# Substitutions in a minibinder against a DUF1330 protein

The target is a DUF1330 domain-containing protein: MPLTLCVLLWAVDGQVRSLARYEDEVLALVPRHGGRVLSRVRSMPGEDAARPTEVQVIEMPDDAALAAYMGDPDRVALADLRDRSVARTEIVRVEQVVG

The starting minibinder is: SMSFKEFAKAFAEAVKDFSEEELRVLARFALAFTKGGGDVPESDIEAFYEKIESLKGLYYIMRQYFRDQGLSPEEAHEEALKLIEEAKKKAEEQ

Predicted structure:
Amino acid sequence: MPLTLCVLLWAVDGQVRSLARYEDEVLALVPRHGGRVLSRVRSMPGEDAARPTEVQVIEMPDDAALAAYMGDPDRVALADLRDRSVARTEIVRVEQVVG
Amino acid sequence: SMSFKEFAKAFAEAVKDFSEEELRVLARFALAFTKGGGDVPESDIEAFYEKIESLKGLYYIMRQYFRDQGLSPEEAHEEALKLIEEAKKKAEEQ
């Protein structure tokens, strides 16, 4: 069965646009590994800074595909941009509630 | 301070003489880390190892695991280096 991940991301202070650009680039790589982005949302301006900047729901075929995505050379090439843009990441393995 | 490229180069130098068996153990660590440390089936390790073409990717996965725990780039690098010794030990046990 495929994996479903809920990804919560907090931007470095003042770097919401930079985080968005970084995520645009790396999420474009998800289909390369057989995955898809099911949902991507961003907190509204003025929300409490303790809340995530972005929340994404991503599907991947299996753990090997997820790891290959995480280590994709094009993703890895953006490591310094990630360090400047993303202050915190939480990844939760979830299941869809079909209705 | 050091860039990711400099950290990755230091890691690559530290494992330059690794055998295939030792590299497979590093792949097992990286794959386990994407699961939050859980067990990893051998078939998944083989599939993942066949897809990974560079040490930079393995290093990045391991480094990011520690970064996500709140460690600095320098601290995460040092933790990744400790995994080199664990990989050697694990490979000898097989």

Every structure and binding effect here is computed rather than measured.

## Trial 1

The starting design is our baseline. Its Phe4 and Tyr60 rest on target Val76 and Ala79, while Ile52 has no steady partner. Claim: Phe4Gln, Ile52Gln and Tyr60His make a better binder. Agree or disagree?

Result: Disagree; predicted binding is far worse. Gln52 gains a hydrogen bond to the target's Gly71 backbone, but Gln4 loses Val76 and a backbone hydrogen bond to target Asp80. Polar replacements may suit this nonpolar patch poorly.

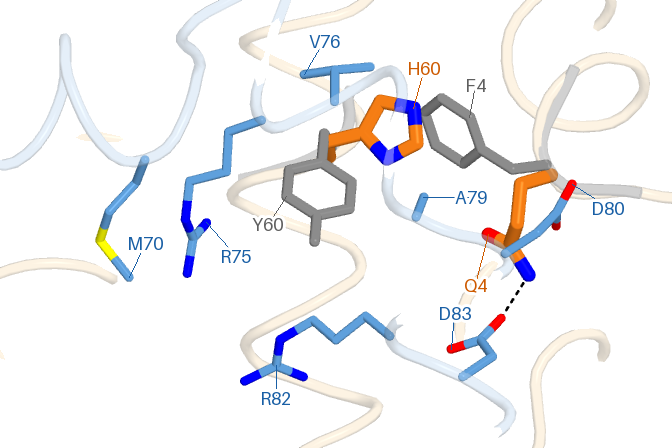
Tyr60His and Phe4Gln near target Val76 and Ala79, with old side chains gray, new ones orange and target residues blue. Each close-up shows one of several predicted models, with close polar atoms joined by dashes; some don't hold up in repeat predictions, and the text doesn't count them.

## Trial 2

Binder Ile61, in helix 4, nestles against target Ala67, Met70 and Gly71. Does Ile61Tyr tighten or loosen binding?

Result: Greatly loosened, by prediction. No reliable binding arrangement emerges, perhaps because tyrosine is too bulky so close to the target helix.

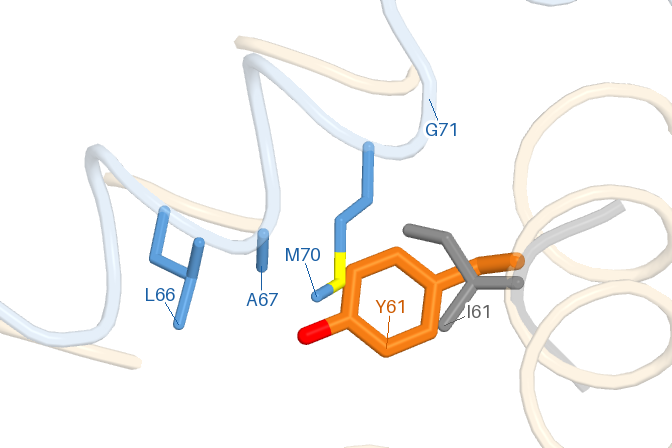
Ile61Tyr overlaid on the baseline pose, beside target Ala67, Met70 and Gly71.

## Trial 3

Binder Thr34 touches target Leu66, Ala67 and Met70, Tyr60 covers Val76, and Arg67 forms a salt bridge with target Asp83. Do Thr34Asp, Tyr60Phe and Arg67Gln improve, impair or maintain binding?

Result: They are expected to impair it severely. The complex is uncertain, but a charge against nonpolar residues and a lost salt bridge are both plausible costs.

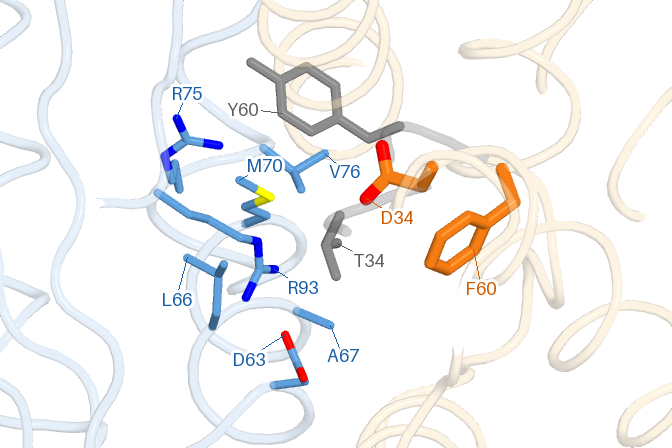
Thr34Asp and Tyr60Phe overlaid on the baseline pose, near target Leu66, Met70 and Val76.

## Trial 4

Binder Lys35, in helix 2, forms a salt bridge with target Asp63 and touches Arg93. What happens with Lys35Asp?

Result: Predicted binding decreases sharply, with no dependable placement. Reversing the charge probably turns attraction to Asp63 into repulsion, especially with binder Asp44 already nearby.

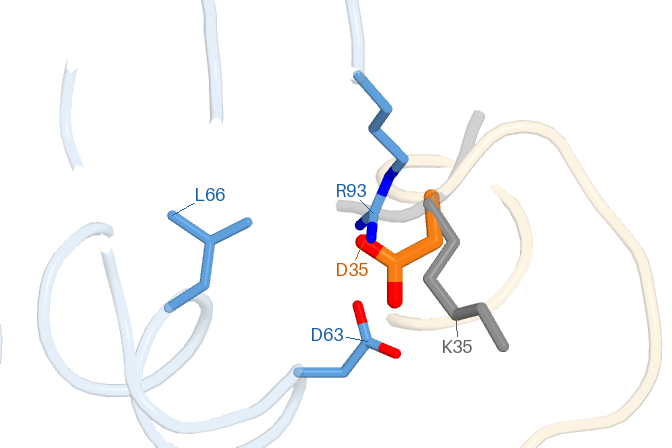
Lys35Asp overlaid on the baseline pose, beside target Asp63 and Arg93.

## Trial 5

Binder Lys51 touches target Ala68, while Lys56 and Tyr60 share target Val76. Claim: Lys51Gln, Lys56Arg and Tyr60Trp improve on the baseline. Agree or disagree?

Result: Disagree; modelled binding is far worse and the geometry unclear. Tryptophan may be too large, though no substitution can be blamed individually.

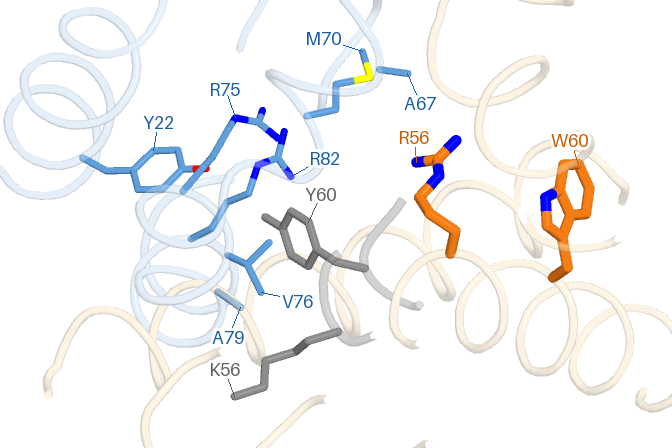
Tyr60Trp and Lys56Arg overlaid on the baseline pose, near target Val76 and Ala79.

## Trial 6

Tyr60Phe alone removes the hydroxyl from the binder ring covering target Val76 and Ala79. Is binding tightened or loosened?

Result: Neither, by prediction, so the baseline keeps tyrosine. Phe60 holds both contacts, although binder Thr34 loses target Leu66 and binder Lys51 loses target Ala68. The hydroxyl seems dispensable, which points suspicion at the other substitutions in trial 3.

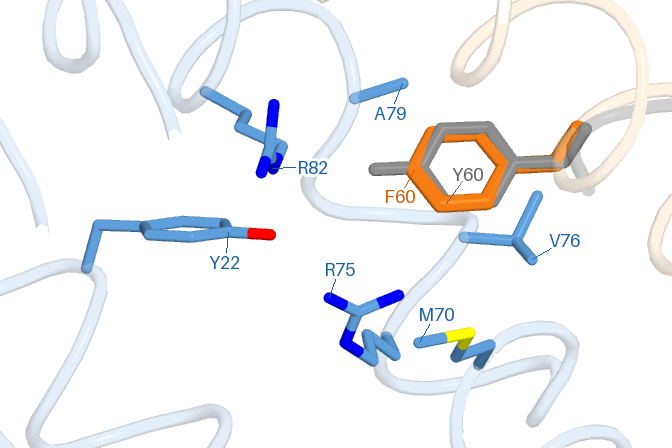
Tyr60Phe beside target Val76 and Ala79.

## Trial 7

Tyr60His alone offers target Val76 and Ala79 a smaller, more polar ring. Does it improve, impair or maintain binding?

Result: It greatly impairs predicted binding, leaving the placement unresolved. Histidine probably offers too little nonpolar surface, and could account for trial 1 by itself.

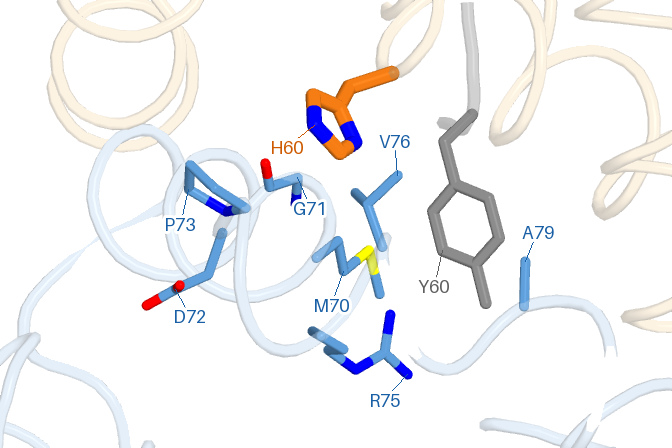
Tyr60His overlaid on the baseline pose, near target Val76 and Ala79.

## Trial 8

Binder Phe48 lies against target Ala64 and Ala67, Tyr60 covers Val76, and binder Pro73 grazes target Asp83. What happens with Phe48Leu, Tyr60Met and Pro73Arg?

Result: Computed binding falls steeply, with no trustworthy complex. Removing two aromatic rings may leave the target's small side chains poorly covered.

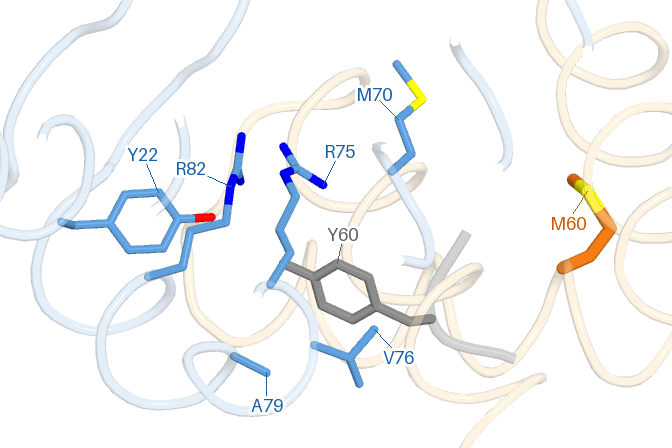
Tyr60Met overlaid on the baseline pose, near target Met70 and Val76.

## Trial 9

Binder Arg63, in helix 4, forms a salt bridge with target Asp83. Claim: Arg63Tyr makes a better binder. Agree or disagree?

Result: Disagree; it is predicted to bind far worse, in no definite orientation. Tyrosine lacks the positive charge, and binder Arg67 apparently cannot compensate.

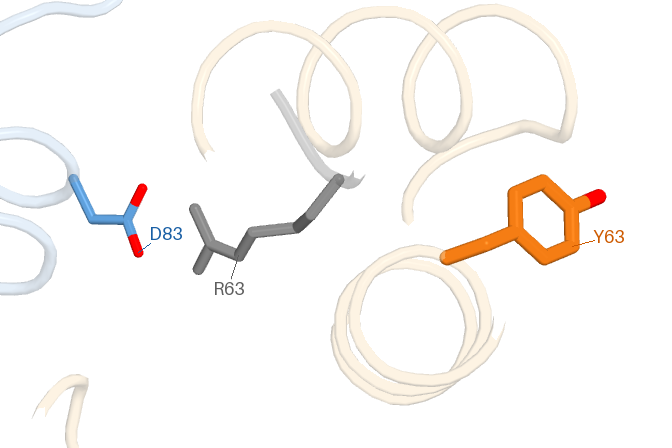
Arg63Tyr overlaid on the baseline pose, beside target Asp83.

## Trial 10

Tyr60Ile replaces the binder ring on target Val76 and Ala79 with a branched hydrocarbon. Is binding tightened or loosened?

Result: Much loosened in the prediction, which settles on no clear interface. Nonpolar character alone seems insufficient; the ring's reach and flat face may matter.

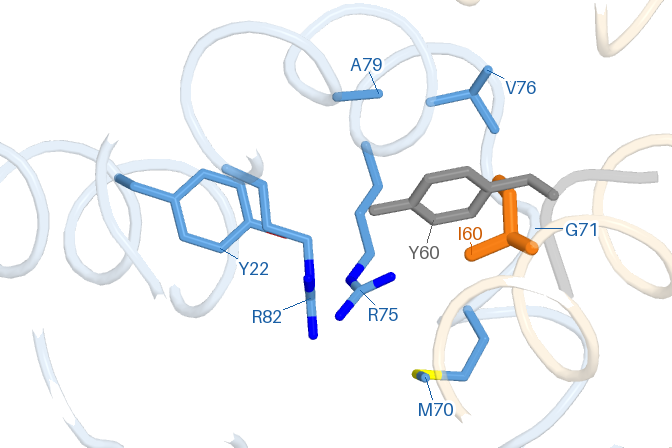
Tyr60Ile near target Val76 and Ala79.

## Trial 11

Binder Ser3 brushes target Asp80, Phe4 covers target Val76 and Ala79, and Leu31 touches target Asp63. Do Ser3Ala, Phe4Leu and Leu31Phe improve, impair or maintain binding?

Result: They impair predicted binding. Phe31 adds contacts with target Ala64 and Ala67, but Leu4 leaves Val76, and binder Thr34 loses both target Leu66 and its backbone hydrogen bond to Arg93. The losses presumably outweigh the new packing.

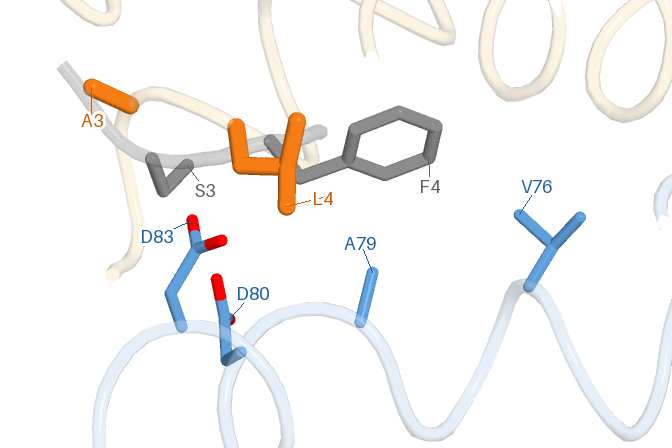
Phe4Leu and Ser3Ala near target Val76, Ala79 and Asp80.

## Trial 12

Binder Ile61 meets target Ala67, Met70 and Gly71. What happens to binding with Ile61Phe?

Result: Predicted binding decreases. Phe61 keeps Ala67 and Met70 but loses Gly71, and binder Leu31, Thr34 and Phe48 also shed contacts. The ring may wedge the surfaces apart, consistent with the tyrosine result.

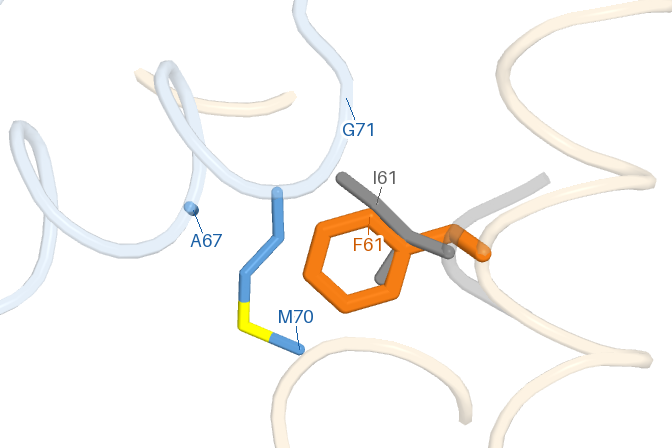
Ile61Phe beside target Ala67, Met70 and Gly71.

## Trial 13

Leucine branches farther from the backbone than isoleucine. Claim: Tyr60Leu, at the contact with target Val76 and Ala79, beats the baseline. Agree or disagree?

Result: Disagree; computed binding is far worse, without a convincing fit. Since phenylalanine is tolerated, this position appears to favor a six-membered aromatic ring.

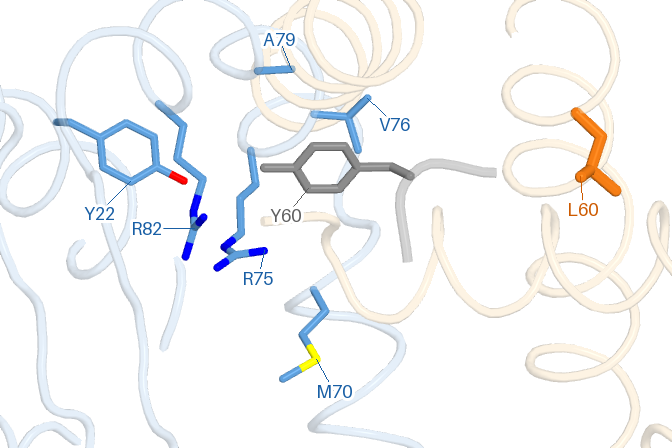
Tyr60Leu overlaid on the baseline pose, near target Val76 and Ala79.

## Trial 14

Binder Phe48 and Ile61 both touch target Ala67, and binder Arg67 pairs with target Asp83. Do Phe48Tyr, Ile61Leu and Arg67Lys tighten or loosen binding?

Result: Greatly loosened, by prediction, with the contacts unresolved. Each substitution is conservative, so exact shape may matter at one or more of these positions.

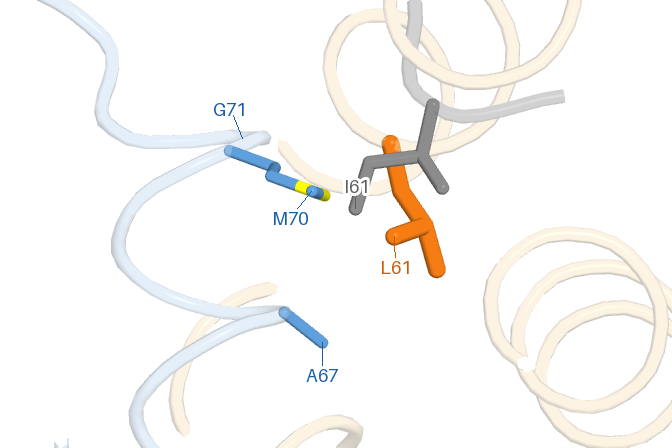
Ile61Leu overlaid on the baseline pose, beside target Ala67, Met70 and Gly71.

## Trial 15

Binder Lys51, Tyr60 and Arg67 meet target Ala68, Val76 and Asp83, respectively. Do Lys51Ile, Tyr60Phe and Arg67His improve, impair or maintain binding?

Result: They severely impair modelled binding and yield no reliable structure. Tyr60Phe is tolerated alone, so losing the positive charge at position 67 or 51 is the likelier cause.

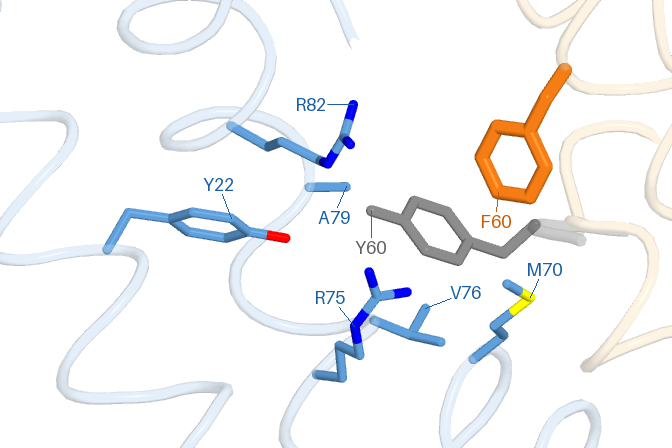
Tyr60Phe overlaid on the baseline pose, near target Val76 and Ala79.

## Trial 16

Binder Val25 has no steady target contact, Thr34 sits on target Leu66, Ala67 and Met70, and binder Pro73 skims target Asp83. What happens with Val25Phe, Thr34Val and Pro73Lys?

Result: Predicted binding increases, and all three enter the baseline, unchanged until now. Val34 keeps threonine's packing and backbone hydrogen bond to target Arg93, Lys73 rests against Asp83, and Phe25 stays out of contact. Swapping a hydroxyl for a methyl may suit the nonpolar patch, and lysine may complement the acid, but neither effect is isolated.

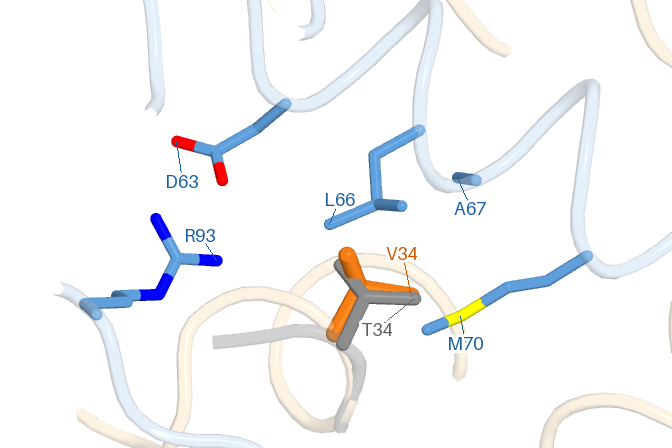
Thr34Val beside target Leu66, Ala67, Met70 and Arg93.

## Trial 17

Binder Phe4, Ile61 and Arg67 engage target Val76, Met70 and Asp83, respectively. Claim: Phe4Ala, Ile61Lys and Arg67Lys improve the new baseline. Agree or disagree?

Result: Disagree; predicted binding is far worse and the arrangement uncertain. Removing a ring and burying a charge at position 61 are both likely penalties.

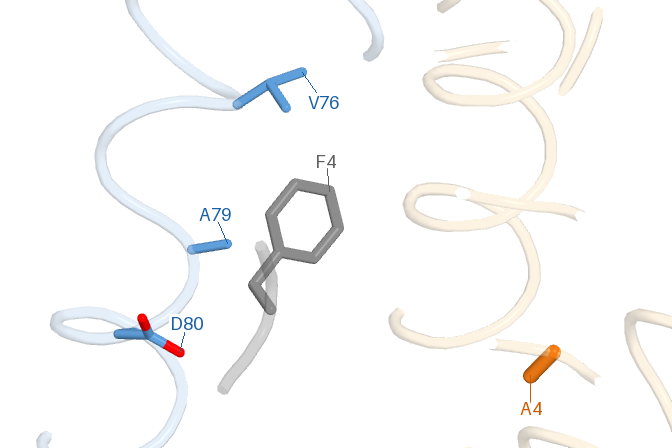
Phe4Ala overlaid on the baseline pose, near target Val76, Ala79 and Asp80.

## Trial 18

Ser54 lies in a binder loop without a steady target partner. With Ser54Thr, is binding tightened or loosened?

Result: Greatly loosened, by prediction, so serine stays. Thr54 makes no steady contact either, and the contacts do not explain the drop.

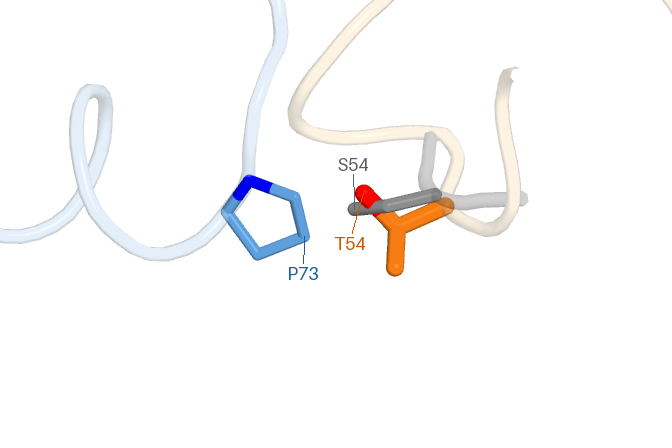
Ser54Thr near target Pro73.

## Trial 19

Binder Lys56, in helix 4, now only grazes target Val76. Does Lys56Ala improve, impair or maintain binding?

Result: It improves predicted binding and joins the baseline. Ala56 touches Val76 just as lightly, so the contacts offer no explanation. Alanine may stabilize the helix or remove a long, flexible chain that contributes little.

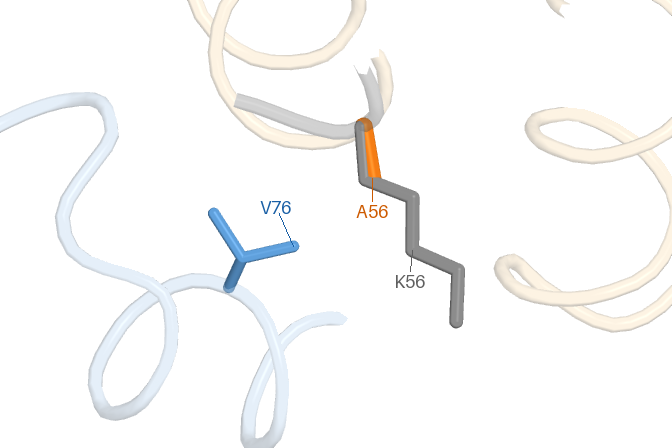
Lys56Ala beside target Val76.

## What this target wants from a binder

The best design carries Val25Phe, Thr34Val, Lys56Ala and Pro73Lys, and is predicted to bind far better than the start: SMSFKEFAKAFAEAVKDFSEEELRFLARFALAFVKGGGDVPESDIEAFYEKIESLAGLYYIMRQYFRDQGLSKEEAHEEALKLIEEAKKKAEEQ

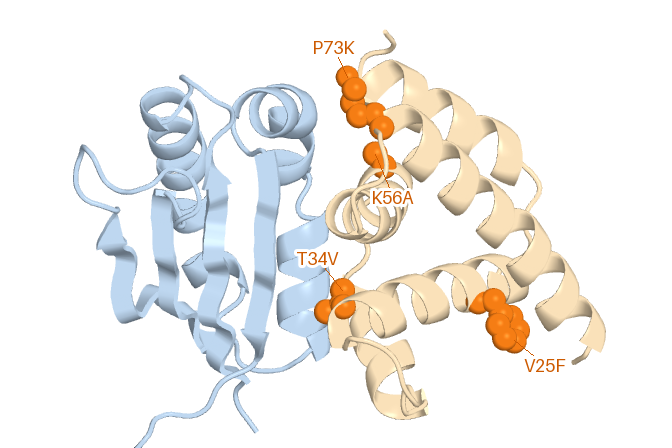
The final complex, target pale blue and binder pale orange, with side chains that differ from the start as orange spheres.

The predictions favor closely fitted nonpolar side chains along the target's helices. Over target Val76 and Ala79, binder position 60 wants tyrosine or phenylalanine, alongside Phe4. Around target Ala67 and Met70, position 61 prefers isoleucine to an aromatic ring, and position 34 accommodates threonine or valine. Phe48 covers target Ala64 and Ala67, though it and Phe4 are only ever replaced in combinations.

Positive charges flank this center: binder Lys35 faces target Asp63, while Arg63, Arg67 and Lys73 gather around target Asp83. At the edge, the predictions favor binder Ala56 and Ser54. They argue against reversing the charge at 35, removing it at 63, placing histidine or a branched hydrocarbon at 60, and assuming that a conservative substitution is harmless.